# A minibinder on the helix and strands of a YolD-like protein

The binder covers a surface of the Paenibacillus YolD-like protein made of a helix, a loop bearing phenylalanine and leucine, and neighbouring strands that mix aromatic and charged side chains. The binder itself has 70 residues and three helices.

Target sequence: MKKLEGGLWESKFILPEHRARMERDLRESQCREKPILDEQQLEEIDKALYYSKRDGAPVTLKLWDPFLDREAKGIVLAVDPQLKRIKLRWSDDDWDWIEMDEILLATT

Starting binder sequence: PPSPRLRAVSRRAVRRLKRFDTGYSDDEIEEGGQMAVRYVLENGLEDEVTDKEMENLIAVGLRKIEEAKQ

The predicted pose of the binder on its target:
């Protein structure tokens, strides 16, 4: 480990080994592998997202996460195909982006 | 004590996780958030941790809470 002169530990300097430790700890926590979806599954998801946006209808999304099962229910406000994400509205003033590749299933 | 940045990152992550159906109560998600903030502070990462990394750390904290029930 190298130190810069003048008490390098006193400010916002982040040591590379501290970040590597966090990454290792997260990896060593039982993280789940991401399922691979076939074309029919992807087409069904795309269809459900499209109709939710068109009709303003609720959709329930099952989302992959390396550590935690998650479901979200809301209305699709936008699809961004370039960034591969959708904007989901949970309530009147509450929305966030969801990565399309995290979506395992979309149901109504 | 958490910096303003760390407080904002943790509050966003906790708020977002509470919107999902995760099977954990709001109180458990808050506790997981406190565990994650402590981890970040102890490892000097408060200026570097991302929103996604914070959510992952909270999720690990939630697993530890669940394991302690058994």
């Amino acid at each position: 480990m190298k130190k810069l002169e003048g008490g390098l530990w006193e400010s916002k300097f982040i040591l590379p080994e501290h970040r590597a430790r966090m990454e290792r700890d997260l990896r060593e926590s039982q993280c789940r592998e991401k399922p691979i979806l076939d074309e029919q599954q992807l087409e069904e998801i795309d269809k459900a997202l499209y109709y939710s946006k068109r009709d303003g209808a609720p959709v329930t999304l099952k989302l992959w996460d390396p550590f935690l099962d998650r479901e979200a229910k809301g209305i699709v406000l936008a699809v961004d195909p370039q960034l591969k994400r959708i904007k989901l509205r949970w309530s009147d003033d509450d929305w966030d982006w969801i990565e399309m590749d995290e979506i395992l299933l979309a149901t109504t | 004590p958490p910096s303003p940045r760390l407080r904002a990152v943790s509050r966003r992550a906790v708020r977002r996780l509470k919107r999902f159906d995760t099977g954990y109560s709001d109180d458990e998600i808050e506790e997981g958030g406190q565990m994650a903030v402590r981890y970040v502070l102890e490892n000097g990462l408060e200026d570097e941790v991302t929103d996604k990394e914070m959510e992952n750390l909270i999720a690990v904290g939630l697993r530890k809470i669940e394991e302690a029930k058994q």

All structures and binding effects described here are computed, and none has been measured. Each mutant is made from, and compared with, the incumbent, the best design up to that point.

## The strand face and the target helix

The mutant F20→W/Y39→F ranks far lower than the starting design. Binder F20, in the first helix, lies against target L63, R70, E71, A72 and W90, while binder Y39, in the second, touches target M22 and hydrogen-bonds to D25. Tryptophan adds bulk and phenylalanine lacks the bonding hydroxyl. Either could be costly, and no reliable pose emerges.

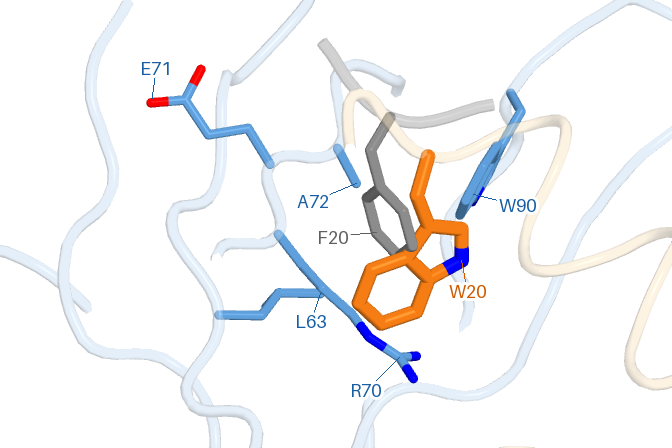
Binder F20→W, with the old side chain in gray, the new one in orange, and target L63, R70, E71, A72 and W90 in blue. Only one of the repeated predictions is pictured each time, with dashes for its possible hydrogen bonds; the text goes by what most predictions agree on, which may be fewer bonds.

L45→E/E53→D ranks about level with the incumbent and is not kept. Binder loop residue L45 covers target H18, R19 and M22, and E53, in the binder's third helix, forms a salt bridge with target R19. Neither replacement holds a steady contact, and binder E48 also loses its bridge to that arginine. The contacts do not explain why these losses are tolerated.

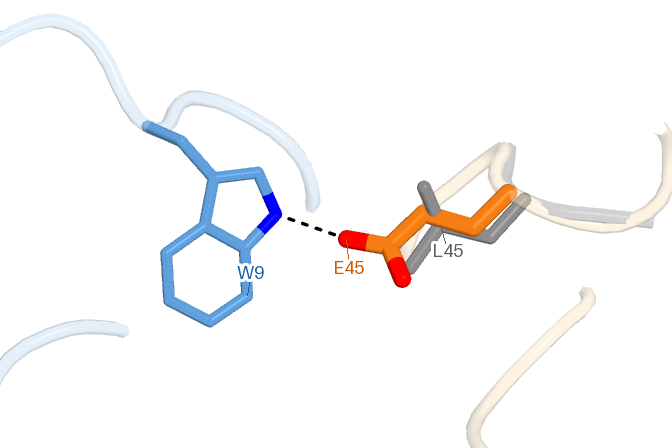
Binder L45→E with target W9, the old binder superimposed on the new pose.

E48→V/L57→M leaves the ranking much the same, so the incumbent stays. In the binder loop, valine gives up the salt bridge to target R19 but rests against it and preserves the backbone hydrogen bond. In the third helix, methionine meets target M22 and L26 as leucine does, suggesting that either nonpolar chain suits this patch.

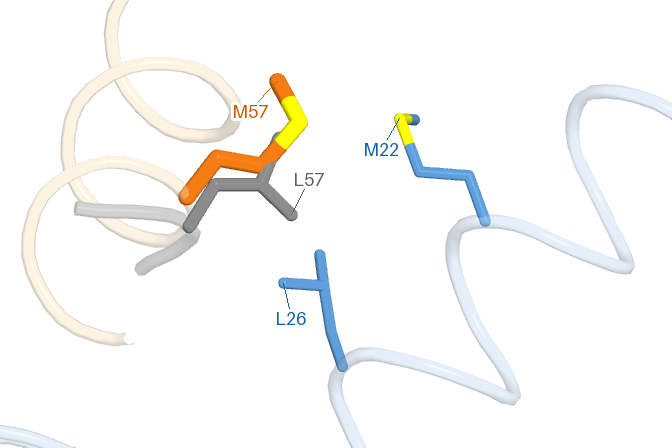
Binder L57→M beside target M22 and L26.

With F20→V/D47→A, the design ranks far lower. Valine offers the target strands much less surface than phenylalanine, whereas binder loop residue D47 has no steady target contact to lose. The mutant cannot be placed with confidence, and this pair alone does not apportion the cost.

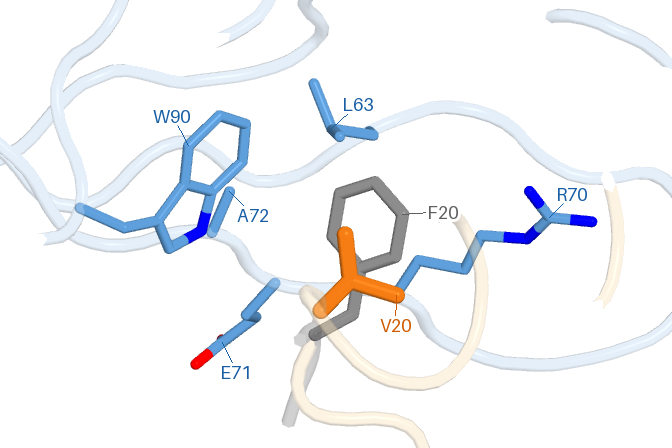
Binder F20→V among target L63, R70, E71, A72 and W90.

E48→K ranks on a par with the incumbent and is set aside. The lysine loses the salt bridge to target R19, retains the backbone hydrogen bond and reaches target I14. Since even a charge reversal is tolerated, that salt bridge appears dispensable.

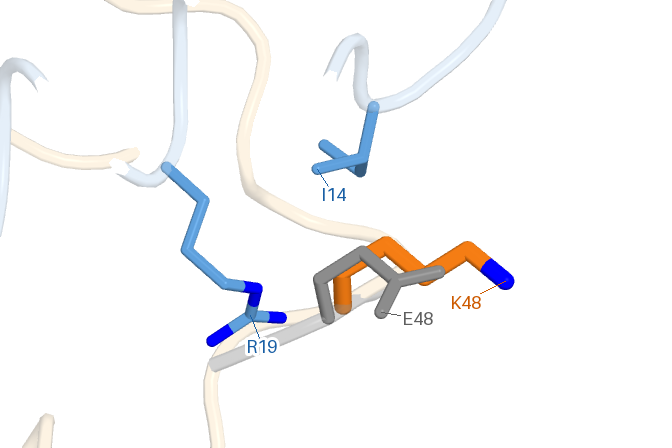
Binder E48→K with target I14 and R19.

## The binder's first and third helices

L17→W/K52→H ranks lower. Binder L17, in the first helix, only grazes target L68 and R70, while K52, in the third, pairs with target D65 and E102. The indole may crowd the interface, or the shorter, mostly neutral histidine may fail to hold those acids. No dependable pose distinguishes the possibilities.

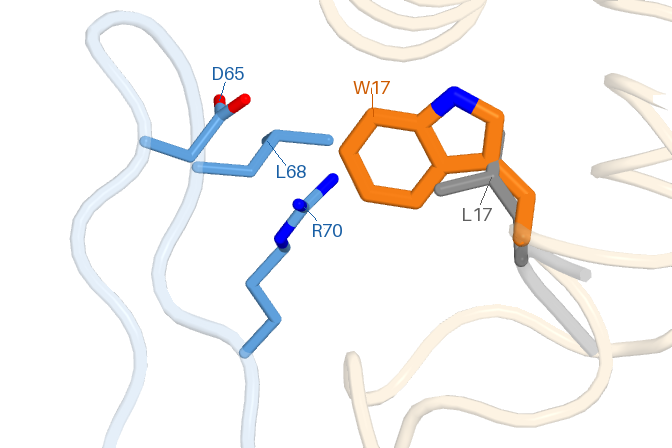
Binder L17→W near target D65, L68 and R70.

On its own, F20→V ranks lower than the incumbent. The ring's broad contact shrinks to target R70 alone, and farther away binder N43 loses its backbone hydrogen bond to target H18. Valine seems too short for the site. The drop is smaller than when D47→A accompanies it, hinting that binder D47 matters in some way its contacts do not reveal.

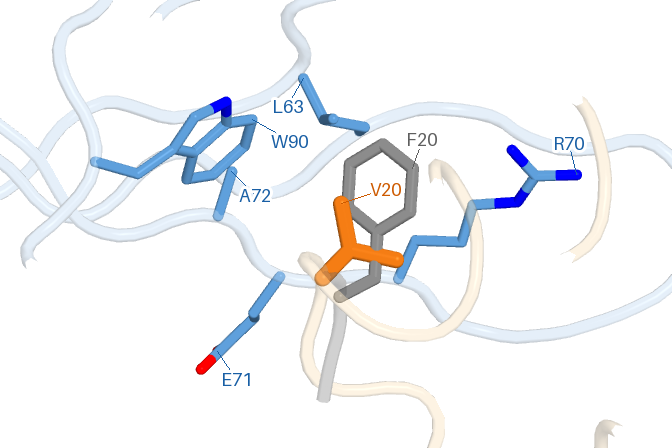
Binder F20→V against target L63, R70, E71, A72 and W90.

The pair D47→L/L57→D ranks far lower and yields no trustworthy pose. Aspartate at binder position 57 would press a charge against nonpolar target M22 and L26, a plausible penalty. However, the binder loop also loses D47, so the cause is not isolated.

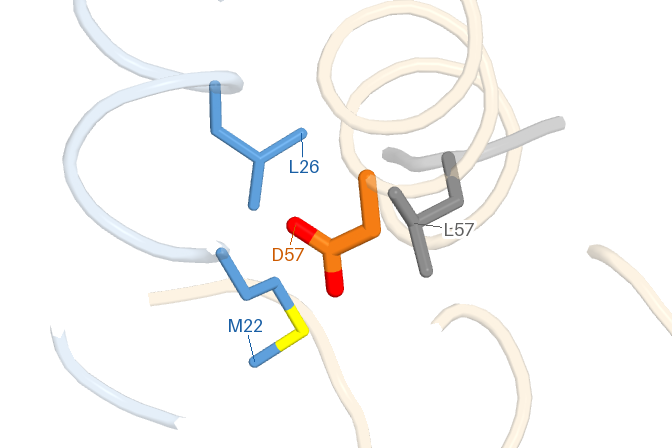
Binder L57→D with target M22 and L26, the mutant superimposed on the earlier design's pose.

F20→M/G44→L also ranks far lower. Methionine replaces the ring on the strand face with a flexible chain, and leucine replaces a binder loop glycine that just brushes target H18. Glycine allows backbone angles that leucine resists, so the loop may be strained, but the mutant's placement is too uncertain to tell.

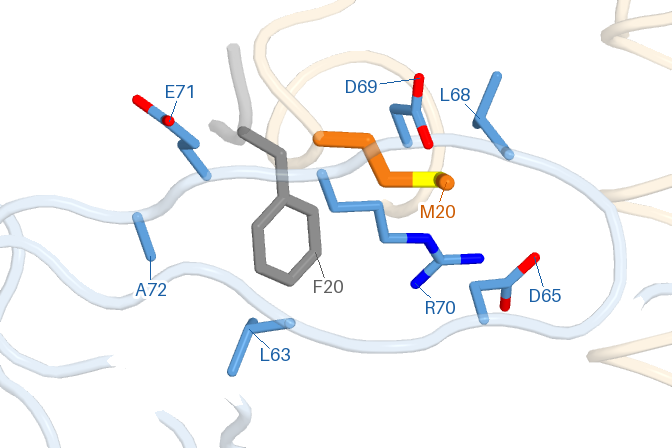
Binder F20→M with target L63, D65, L68, D69, R70, E71 and A72, the mutant superimposed on the earlier design's pose.

The single change F20→I ranks lower, without a reliable pose. Isoleucine is strongly nonpolar, so hydrophobicity alone seems insufficient here. Like valine, it branches next to the backbone and may lack the reach to cover the target strands.

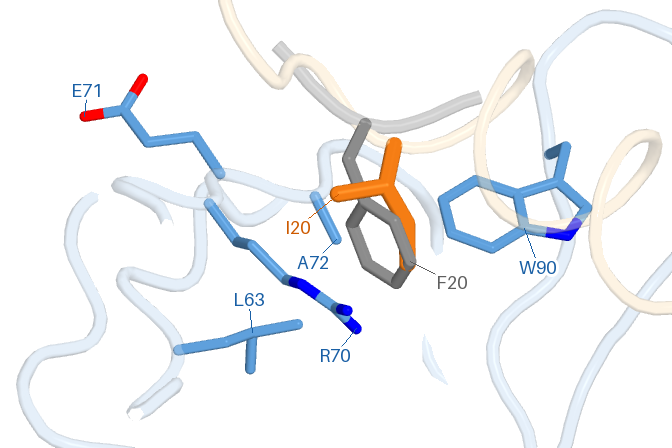
Binder F20→I among target L63, R70, E71, A72 and W90.

F20→M/A59→G ranks higher and becomes the incumbent. Binder M20 rests on target L63 and R70, a smaller footprint than the ring's. In the third helix, G59 only skims target F67 and L68, where alanine sits snugly. Thinner contacts do not explain the gain, and neither change can take sole credit. Methionine is evidently acceptable in this setting, which casts suspicion on G44→L in the earlier pair.

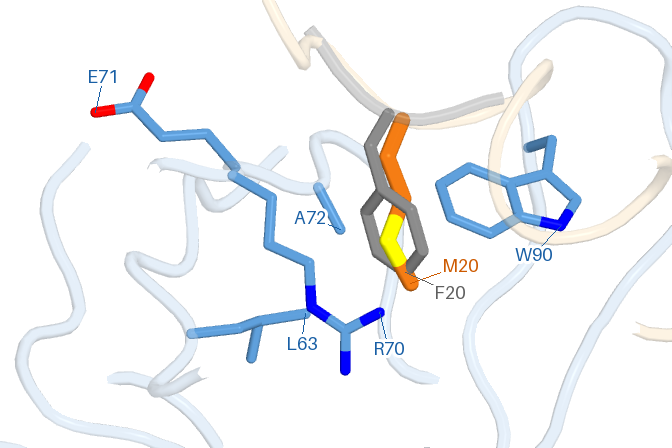
Binder F20→M with target L63, R70, E71, A72 and W90.

## The binder loop along the strand edge

T22→I ranks lower than the new incumbent. Binder T22 lightly touches target D69 and R70; isoleucine settles against R70, while binder R19 loses a salt bridge to target D96. One reading is that this polar edge suits a small hydroxyl-bearing side chain better than a larger hydrocarbon.

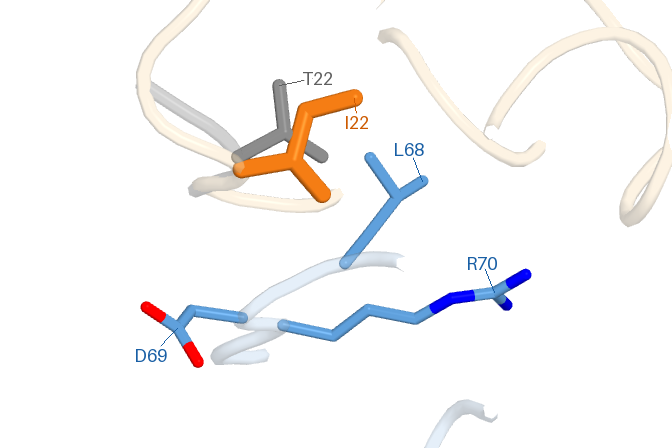
Binder T22→I beside target L68, D69 and R70.

With D21→A, the design ranks higher, and the change is carried forward. Binder D21 shares a backbone hydrogen bond with target E71 but also brings two negative charges together. Alanine makes only glancing contact with target L68 and D69. The backbone bond to E71 passes to binder M20, which also reaches target I98, and binder T22 gains a backbone bond to target D69. Relief of repulsion and better backbone pairing probably account for the gain. The bridge from binder R19 to target D96 disappears here too, so its loss is unlikely to explain the previous result by itself.

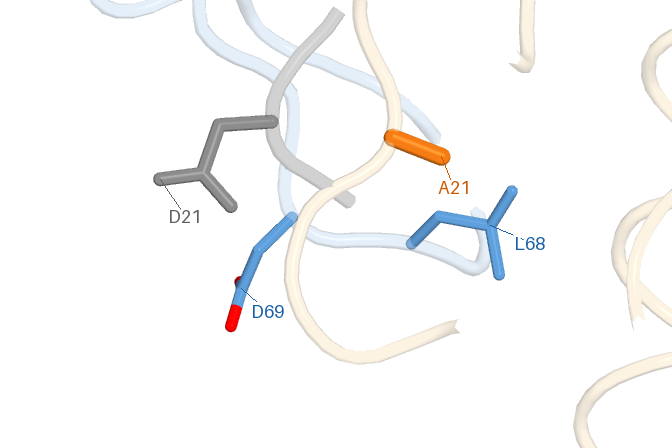
Binder D21→A with target L68 and D69, the old binder superimposed on the new pose.

## Across the target's helix, loop and strands

L45→E/R63→I ranks far lower, and its pose is unresolved. In the incumbent, binder L45 touches target H18 and M22. Binder R63, in the third helix, lies against target F67 and hydrogen-bonds to the backbone of S29, Q30 and F67, bonds that an isoleucine side chain cannot make. Because L45→E is tolerated in an earlier pair, losing the arginine is the likelier cause, although the backgrounds differ.

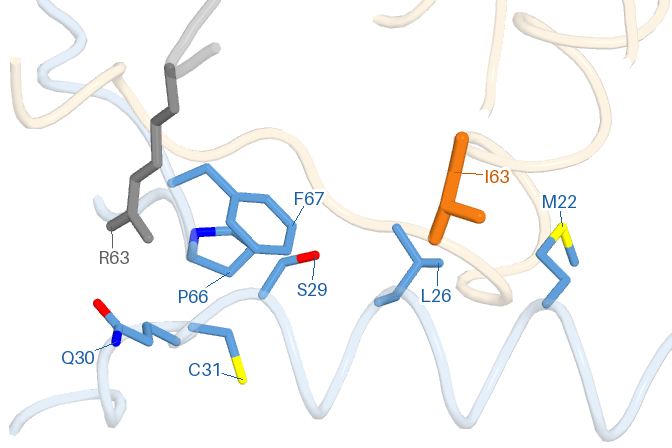
Binder R63→I with target M22, L26, S29, Q30, C31, P66 and F67, the mutant superimposed on the earlier design's pose.

The mutant E53→Y ranks far lower. Tyrosine contacts target M22 and L26 but forfeits the salt bridge to target R19. Binder Y39 also parts from target M22, and binder N43 loses its backbone bond to target H18. The earlier mutant containing E53→D loses the same bridge without penalty, so disruption by the bulky ring is a better explanation than the missing bridge alone.

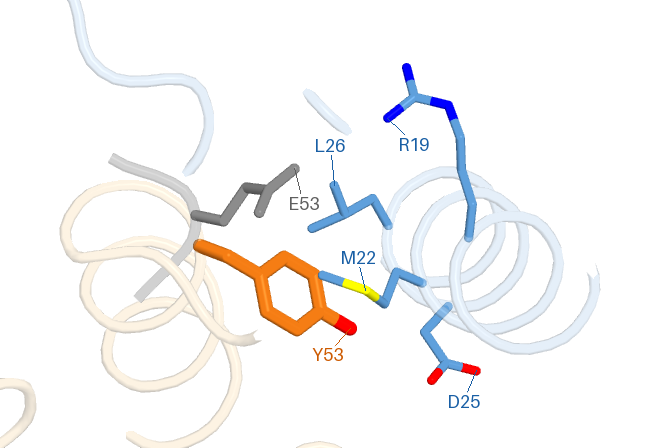
Binder E53→Y beside target R19, M22, D25 and L26.

L17→M/M20→F ranks far lower than the incumbent. Binder M17 gains firmer contact with target L68. The restored phenylalanine keeps target R70, W90 and the backbone bond to E71, but trades I98 for A72, and binder R19 loses its salt bridge to target D92. Flexible methionine at position 20 may better suit the rearranged loop, though the change at 17 could also be responsible.

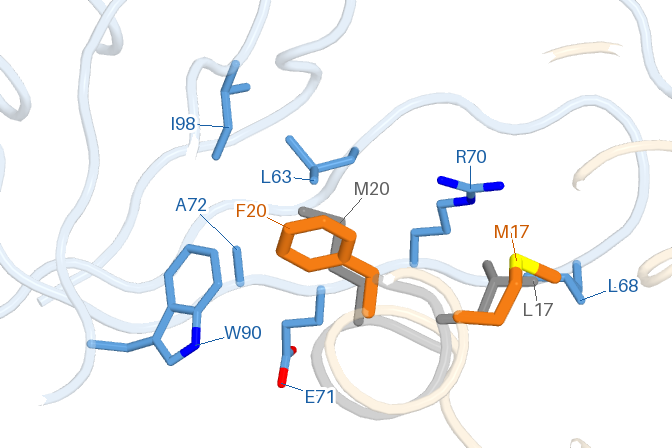
Binder L17→M/M20→F with target L63, L68, R70, E71, A72, W90 and I98.

## The whole interface

The best design carries F20→M/D21→A/A59→G. It ranks far higher than the start, and its interface is predicted with confidence.

Final binder sequence: PPSPRLRAVSRRAVRRLKRMATGYSDDEIEEGGQMAVRYVLENGLEDEVTDKEMENLIGVGLRKIEEAKQ

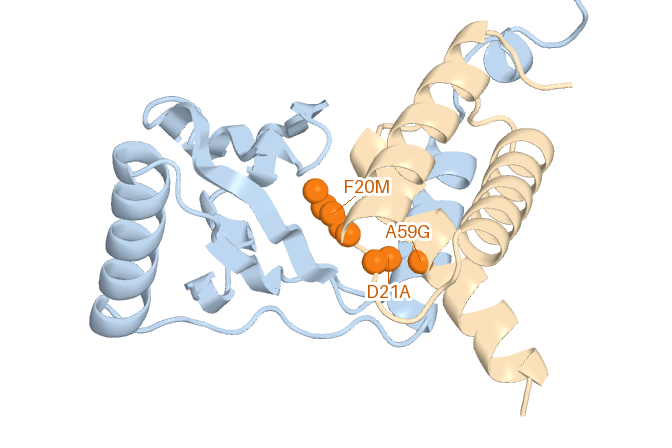
The final complex, with the target in pale blue, the binder in pale orange and the side chains that differ from the start as orange spheres.

On the target's strands, the predictions favor a nonpolar side chain with reach at binder position 20, best seen as methionine in company with G59. They favor a small, uncharged residue at 21 and threonine over isoleucine at 22, with the binder backbone pairing to target D69 and E71. Binder R15, R16 and R19 meet the acidic patch of target D92, D94 and D96, although no mutant tests them.

Against target M22 and L26, the modelled interface accepts leucine or methionine at binder position 57, with a compact acidic residue nearby at 53. Binder positions 45 and 48 appear tolerant. Paired changes give more tentative support for keeping binder L17, Y39, G44, D47, K52 and R63. The predictions argue against valine or isoleucine at 20, an acid at 21 beside target E71, a bulky ring at 53 and, probably, a charge at 57.